Side-chain changes in a minibinder against a Sclerotiniaceae protein

The target was a NACHT-NTPase and P-loop NTPases N-terminal domain-containing protein from Sclerotiniaceae, possibly a single domain of it.

Target sequence: MSSQETSKMIADIGTLTLDDLRKFLLVAKEKIQVYIDILSESTADAHRSEEEARSTIALYERFPAEHQEEHKQLLDSLVGILDRLVVCRADGEKQLHEFIAESVNIERACIKQIEELIANDETGRYI

Starting minibinder sequence: SREELLEEIRELLDELEEKSDDYEEDAEKLLDIIDNPSEDLSEEDLKLLIKLLKIAIRIHDKQFNALVEFGLIDPSTPGRRWRR

This is the structural model for those sequences.
């Protein structure tokens, strides 16, 4: 978003009616909740999948391996794949968290400006 | 059948390697094992391996798709992820 586009958006907010400002405020708050819900769902789903994988590996580890080098090699490789997945997921989760945090900050700044406009309008119109 | 399970495992490992170089070392070790499987490697072992490979692909795909959806990564980069 360019600086000129941002300035025009701010100016457009300043010309809105009080009713329009209240509607815009509701939309901004709903956007924040959507962002939070997306992050929460992504994190919960990843956690469930990782728990399922570790439970399956634990079941495999319980099998008797009477001198089965092949069984040990399978287990080592499965753990290796899971370890790499956990690292990749954590890095991706960090990127998603940083993006969502920035997006939420932008919406909160918009909310603060709208609340100030509403407050000023209410104070100035009760004369 | 056992042979059907081995073929499914091969297909899943190929799919996993296509998604990222990060899995290549462990995937190749697993491919070596299933190309010359011992008789002691039971159908139950093969079914557990299939389950774990499907979970791995699901975890990868969900994270990858989320990052693509938000424009945080480019899905057109072939065979490269999680290496420097």
């Amino acid at each position: 978003m360019s600086s000129q586009e941002t300035s025009k958006m701010i100016a457009d907010i300043g010309t809105l009616t009080l009713d329009d400002l209240r509607k815009f405020l509701l939309v901004a708050k709903e956007k924040i909740q959507v962002y939070i819900d997306i992050l929460s769902e992504s994190t919960a789903d990843a956690h469930r999948s990782e728990e399922e994988a570790r439970s399956t590996i634990a079941l495999y580890e319980r099998f008797p391996a009477e001198h089965q080098e092949e069984h040990k090699q399978l287990l080592d490789s499965l753990v290796g794949i899971l370890d790499r997945l956990v690292v990749c997921r954590a890095d991706g989760e960090k990127q998603l968290h940083e993006f969502i945090a920035e997006s939420v900050n932008i919406e909160r700044a918009c909310i603060k400006q709208i609340e100030e406009l509403i407050a000023n309008d209410e104070t100035g119109r009760y004369i | 059948s056992r042979e059907e399970l081995l073929e499914e495992i091969r297909e899943l490992l190929d799919e996993l390697e296509e998604k990222s170089d990060d899995y290549e070392e462990d995937a190749e070790k697993l491919l070596d094992i299933i190309d010359n499987p011992s008789e002691d490697l039971s159908e139950e072992d093969l079914k557990l391996l299939i389950k774990l490979l499907k979970i791995a692909i699901r975890i990868h795909d969900k994270q990858f798709n989320a990052l693509v959806e938000f424009g945080l990564i480019d899905p057109s980069t072939p065979g490269r992820r999680w290496r420097r």

Every structure and binding outcome here came from computation, not experiment.

The first mutant, L30K, ranked worse than the starting design, which served as the baseline. Leu30, in the binder's second helix, had rested against the target's Leu74 and Ser77. The mutant could not be placed reliably on the target, so the lysine's contacts were unknown. A charged group is costly to remove from water, and it probably suited the surface around Leu74 poorly.

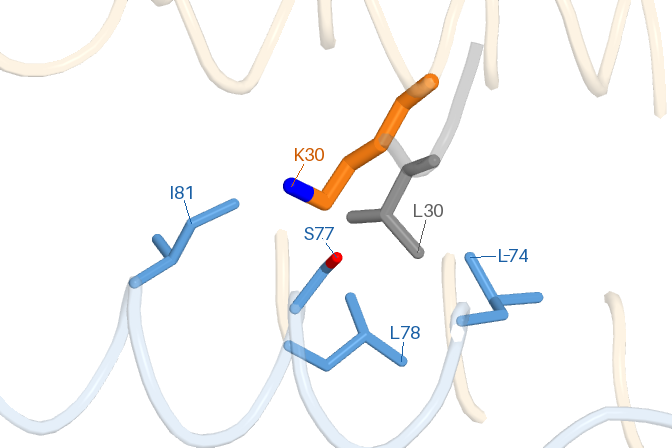
L30K is shown near target Leu74, Ser77, Leu78 and Ile81, with the old side chain gray, the new one orange and target residues blue. Throughout, dashed lines are the polar contacts of just the one model drawn; the text goes by what most predictions agree on, which may be fewer bonds.

With R58H, in the third helix, computed binding stayed about the same. Arg58 had formed a salt bridge with the target's Glu52, whereas the histidine made a hydrogen bond to the target's Asp45. The binder's Lys51 took up a salt bridge with Glu52, which may have compensated for the missing arginine.

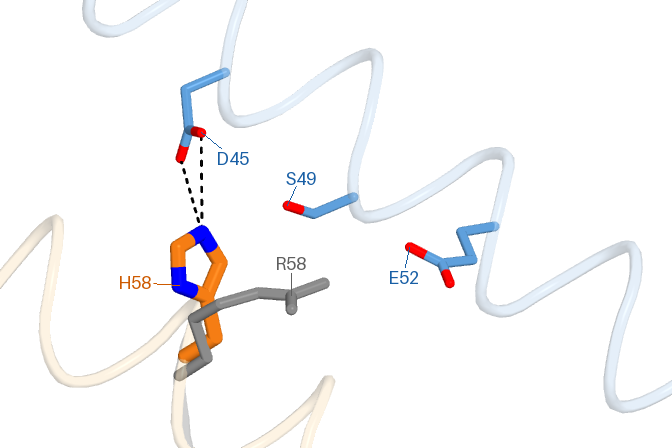
R58H is shown with target Asp45, Ser49 and Glu52.

F70K was predicted to bind more weakly than the baseline. Phe70, at the end of the binder's third helix, had lain against a hydrophobic patch formed by the target's Ile38, Leu96 and Phe99. No dependable arrangement emerged for the mutant, but those three residues offer nothing to pair with a positive charge, a plausible reason for the loss.

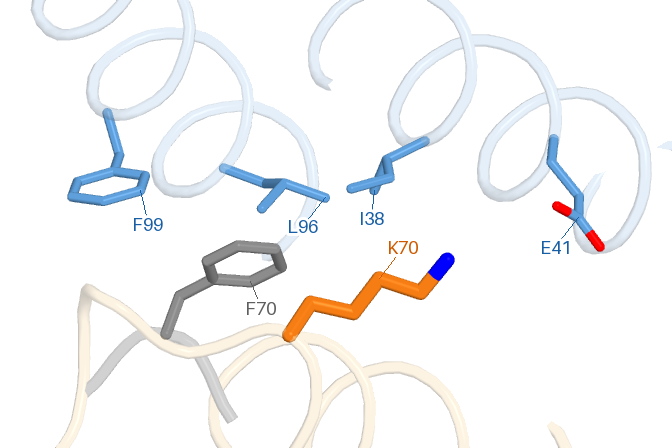
F70K is laid onto the baseline pose beside target Ile38, Glu41, Leu96 and Phe99.

The double mutant D45E/I55Y scored below the baseline. Both positions were in the third helix, where Asp45 had touched the target's Tyr60, and Ile55 the target's Glu52 and Ala53. The mutant's position was uncertain. A tyrosine ring might have been too bulky so close to the target's helix, although this pair alone could not show which mutation was responsible.

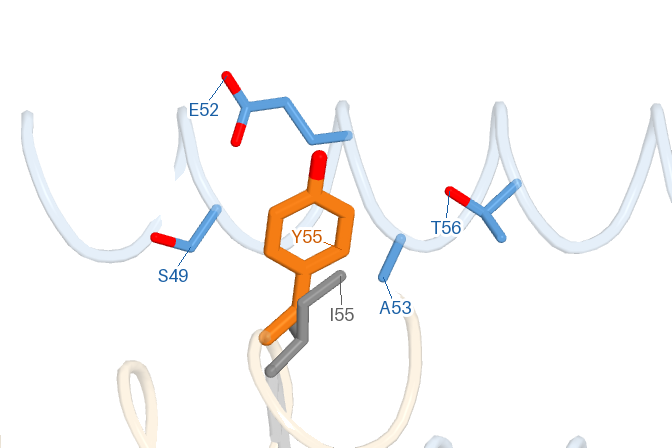
I55Y is shown with target Ser49, Glu52, Ala53 and Thr56.

With L48S/W82G, the modelled interface deteriorated. Leu48 in the third helix had contacted the target's Tyr60 and Phe63, while Trp82 in the binder's tail had met the target's Cys88. Both mutations removed nonpolar surface, so either could have weakened the packing. The predicted complex was too uncertain to say more.

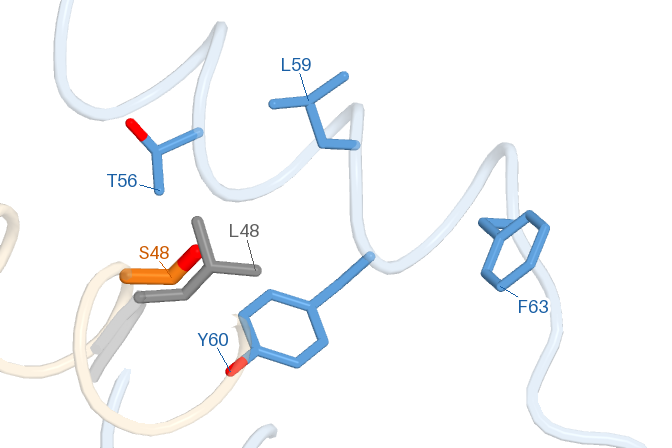
L48S is shown among target Thr56, Leu59, Tyr60 and Phe63.

Computed binding went down with F70G. Glycine left no side chain where the phenyl ring had met the target's Ile38, Leu96 and Phe99, and the model did not settle on a placement. Lost hydrophobic contact was one possible cause. Another was glycine's flexible backbone, which tends to loosen helices.

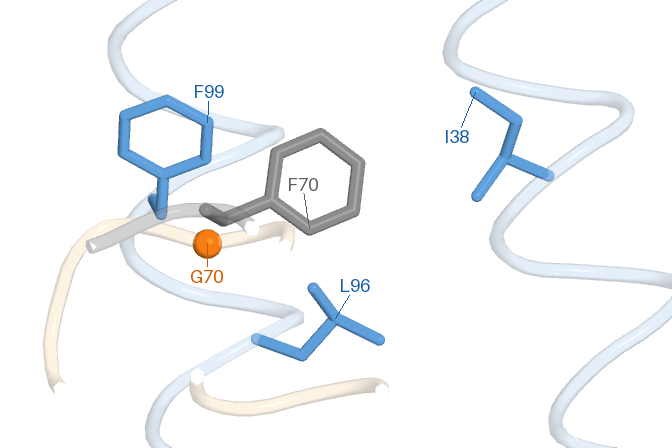
F70G is superimposed on the baseline pose with target Ile38, Leu96 and Phe99.

L16E/F70M ranked far worse than the baseline. Leu16, in the first helix, had touched the target's Ile81, so glutamate introduced a charge at a hydrophobic contact. Methionine kept binder position 70 nonpolar but exchanged a rigid ring for a flexible chain. Chemistry made the glutamate a reasonable suspect, yet neither mutation was tested alone, and there was no trustworthy structure to inspect.

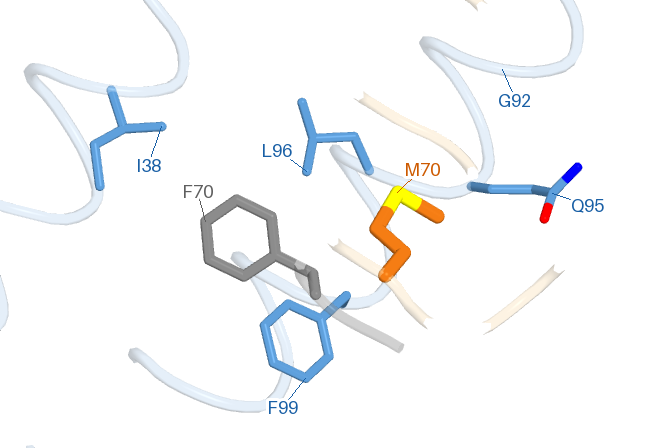
F70M is laid onto the baseline pose near target Ile38, Gly92, Gln95, Leu96 and Phe99.

K62Q/L67V, both in the third helix, was predicted to bind more weakly. Lys62 had formed a salt bridge with the target's Asp45, and Leu67 had sat against the target's Gly92. Neutral glutamine cannot keep an ion pair, and valine is shorter than leucine and less comfortable in a helix. Either change could have mattered, and the new contacts could not be assigned with confidence.

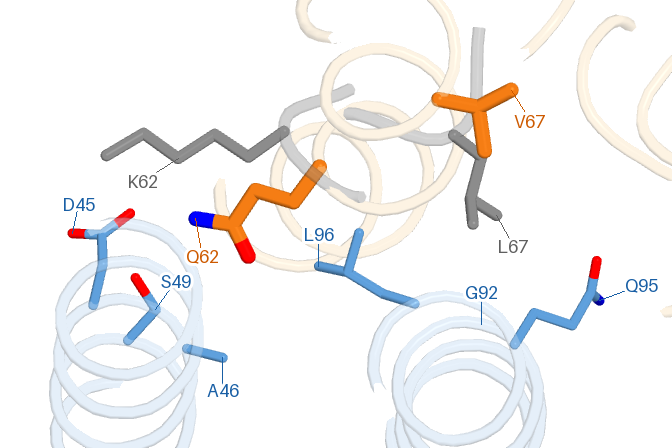
K62Q and L67V are laid onto the baseline pose with target Asp45, Ala46, Ser49, Gly92, Gln95 and Leu96.

K29H scored level with the baseline. Lys29, in the second helix, had only grazed the target's Ser77, whereas histidine hydrogen-bonded to it and leaned on the target's Gln73. Elsewhere, the binder's Gln63 lost its hydrogen bond and packing with target Gly92, and its Leu72 lost contact with target Leu96. The local gain may have been cancelled by these distant losses.

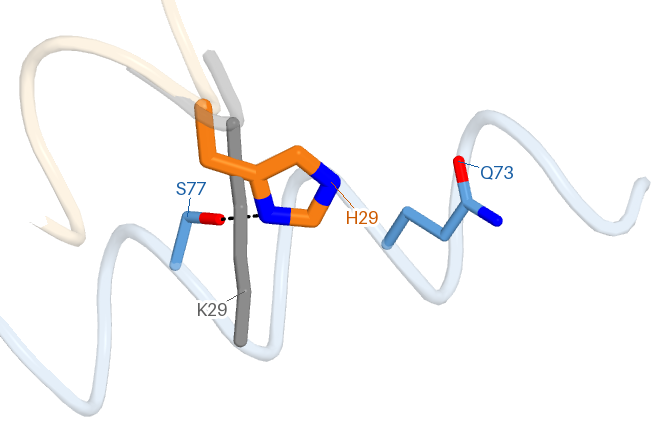
K29H is shown beside target Gln73 and Ser77.

P37S/D40T, in the loop between the second and third helices, left computed binding essentially unchanged. Serine, like the proline before it, only brushed the target's Glu70. Thr40 settled against the target's His67, where Asp40 had made just a glancing contact with target Gln68. The binder's Leu30 also gained target Ile81. Possibly offsetting this, its Ser38 and Leu41 lost contacts with Glu70, and its Asp26 lost target Ser77. The starting design remained the baseline.

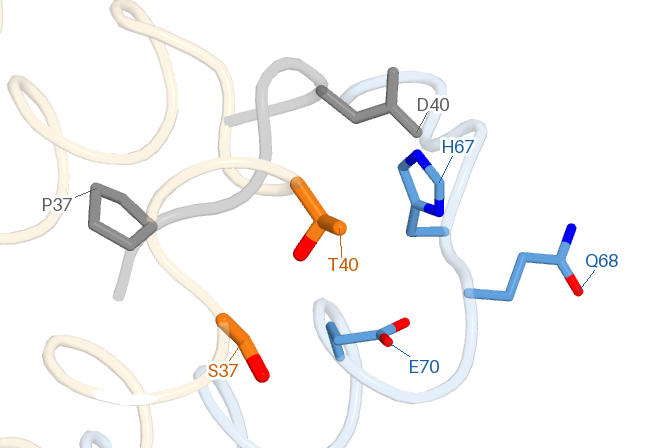
P37S and D40T are shown with target His67, Gln68 and Glu70.

D40Y ranked better and became the new baseline. In place of aspartate's marginal contact with the target's Gln68, tyrosine packed against the target's His67, although the binder's Leu41 lost its contact with target Glu70. Threonine had also reached His67, alongside P37S, without a net benefit, so merely touching that residue seemed insufficient. The broad aromatic ring probably covered this part of the target better.

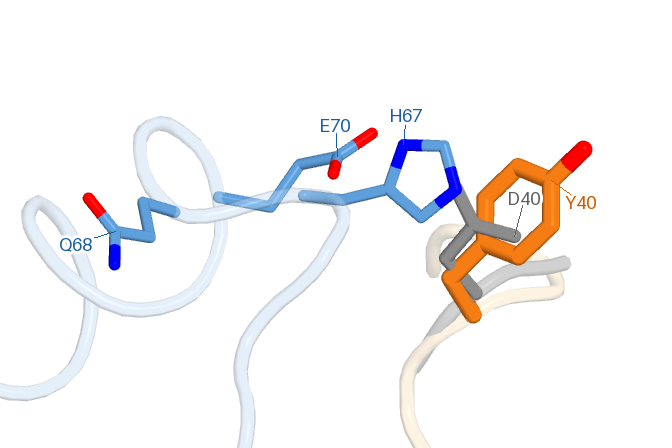
D40Y is shown with target His67, Gln68 and Glu70.

When D45E was added to the Tyr40 baseline, the modelled interface improved greatly, and the mutation was carried forward. In that baseline, the binder's Asp45 had touched the target's Tyr60 and hydrogen-bonded to the target's His71. Glutamate kept both interactions and also reached target Phe63. Nearby, the binder's Ile33 and Ser38 gained contacts with target Glu70, and its Tyr40 with target Glu66.

One extra methylene group apparently allowed more packing against the aromatic rings while preserving the hydrogen bond. The result also pointed to I55Y as the likely liability in D45E/I55Y, though that earlier mutant had lacked Tyr40. A useful mutation can be masked by its partner.

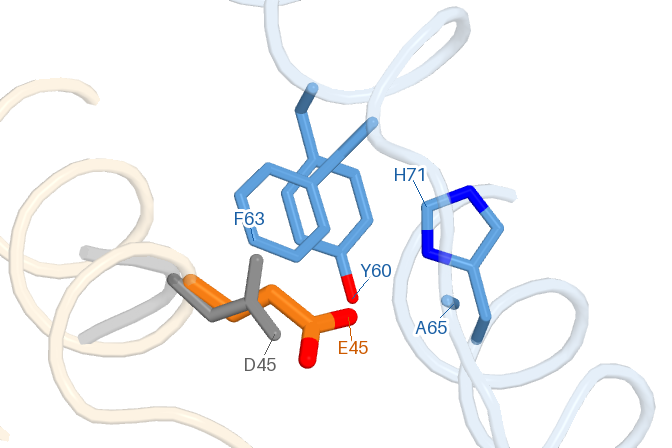
D45E is shown among target Tyr60, Phe63, Ala65 and His71.

L67V/L72P scored far below the D40Y/D45E baseline. Leu67 had contacted the target's Gly92, and Leu72, just past the third helix, the target's Leu96 and Phe99. Neither replacement held a consistent contact. The binder shifted, gaining some contacts through Tyr40 and Ile55 while its second helix lost others with target Ser77, Leu78 and Cys88. Valine's shorter reach and proline's restricted backbone were both possible causes. L67V had now appeared in two poorer mutants, but never alone.

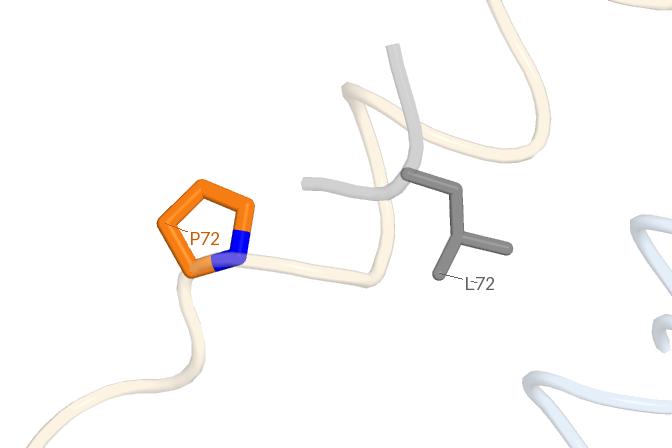
L72P is shown with the baseline binder laid onto the new pose, and no target residue near enough to be drawn.

L49T/F70A was predicted to bind more tightly, and both mutations joined the baseline. Thr49, in the third helix, kept the contact that leucine had made with the target's Leu78. Ala70 still touched the target's Ile38 and Phe99, and exchanged Leu96 for Ile100. The binder's Ala56 gained target Leu85, and its Gln63 hydrogen-bonded to the backbone of target Arg89, while the second helix gave up contacts with target Ser77 and Gly80.

A small side chain at position 70 may have let the third helix seat differently. Alanine is uncharged, unlike lysine, and retains a methyl group and favors helices, unlike glycine, which would fit the earlier results. Still, the credit could not be divided between the two mutations.

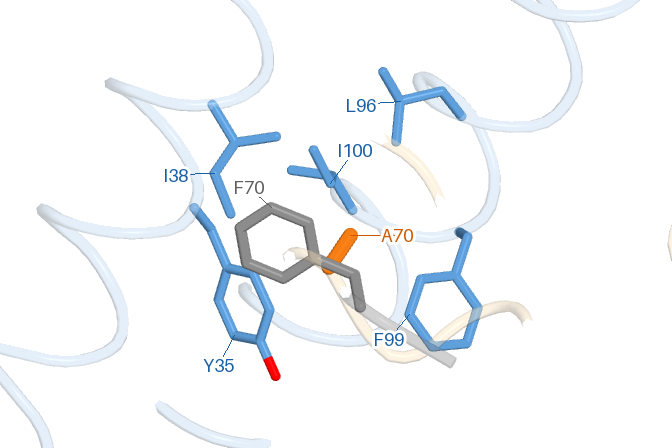
F70A is shown with the previous binder laid onto the new pose, near target Tyr35, Ile38, Leu96, Phe99 and Ile100.

Against this baseline, computed binding went down with Y40S/E44L. Ser40 touched the target's His67 and Glu70, as tyrosine had, and Leu44, early in the third helix, kept glutamate's contact with target Phe63. These unchanged partners did not explain the decline, though serine offers much less surface than tyrosine. Some packing was gained elsewhere, but the binder's Asp22 lost a backbone hydrogen bond with target Arg84, and its Trp82 left target Gly92 and Gln95.

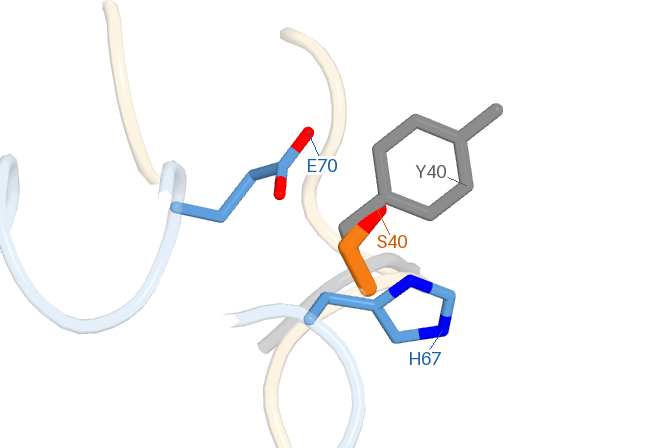
Y40S is shown beside target His67 and Glu70.

L72V ranked about the same as the baseline and was not kept. Leu72 had been lying against the target's Gln95 and Phe99, and valine met Leu96 and Phe99 instead. The binder's Ala70 lost Phe99 and its Trp82 lost target Gly92, at no evident cost. This loop position seemed to tolerate a smaller hydrophobic residue.

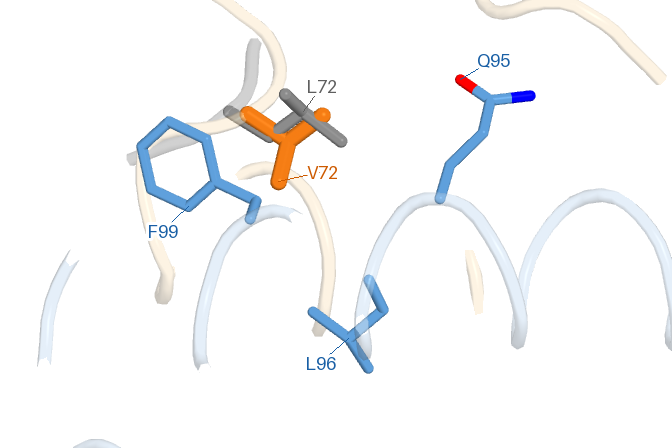
L72V is shown with target Gln95, Leu96 and Phe99.

L48F made no appreciable difference to computed binding, so leucine stayed. Both side chains touched the target's Leu59 and Tyr60, but the ring reached Phe63 in place of Thr56. The binder's Glu45 gained a hydrogen bond to Tyr60, while its Leu30, Ser42 and Ala70 lost contacts with target Leu74, Phe63 and Ile100, respectively. The added bulk appeared only to redistribute the packing.

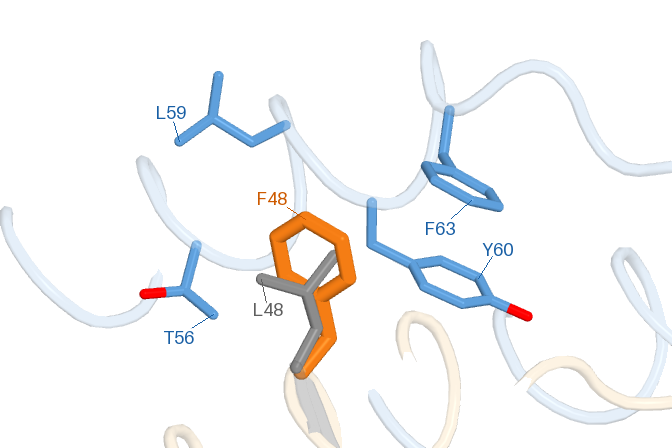
L48F is shown among target Thr56, Leu59, Tyr60 and Phe63.

The best design overall was D40Y/D45E/L49T/F70A, which ranked far better than the start and had a confidently predicted interface.

Final sequence: SREELLEEIRELLDELEEKSDDYEEDAEKLLDIIDNPSEYLSEEELKLTIKLLKIAIRIHDKQFNALVEAGLIDPSTPGRRWRR

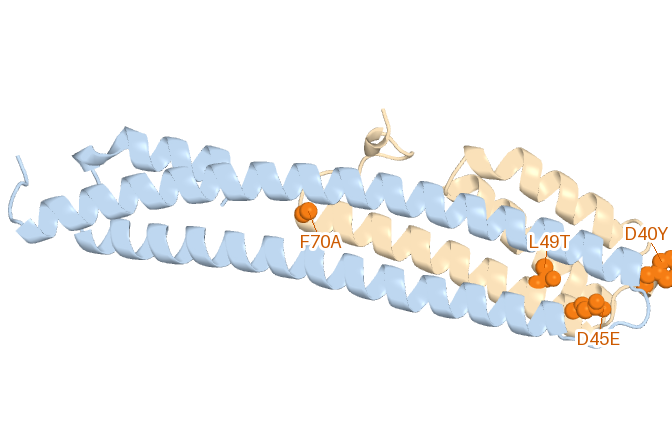
The whole final complex is shown with the target pale blue, the binder pale orange and the side chains that differ from the start as orange spheres.

The predictions favored a binder whose third helix carried most of the interface. Its nonpolar Leu48, Leu52, Ile55, Ala56 and Ile59 covered a target surface that included Ala53, Ile57, Tyr60, Leu78 and Leu85. From the second helix, Leu30 and Ile33 met target Leu74. Salt bridges joined binder Asp26 to target Arg84 and binder Arg58 to target Glu52, although histidine served about equally well at 58.

The clearest predicted preferences were for tyrosine at binder position 40, against target His67, and glutamate at 45, long enough to span target Tyr60, Phe63 and His71. Alanine at 70 was favored together with threonine at 49. Position 48 accepted leucine or phenylalanine, and 72 leucine or valine. The predictions disfavored lysine at the hydrophobic positions 30 and 70, and glycine at 70. With less certainty, because the mutations came in pairs, they also argued against a charge at 16, a bulky ring at 55, proline at 72, and smaller side chains at 40, 48, 67 and 82.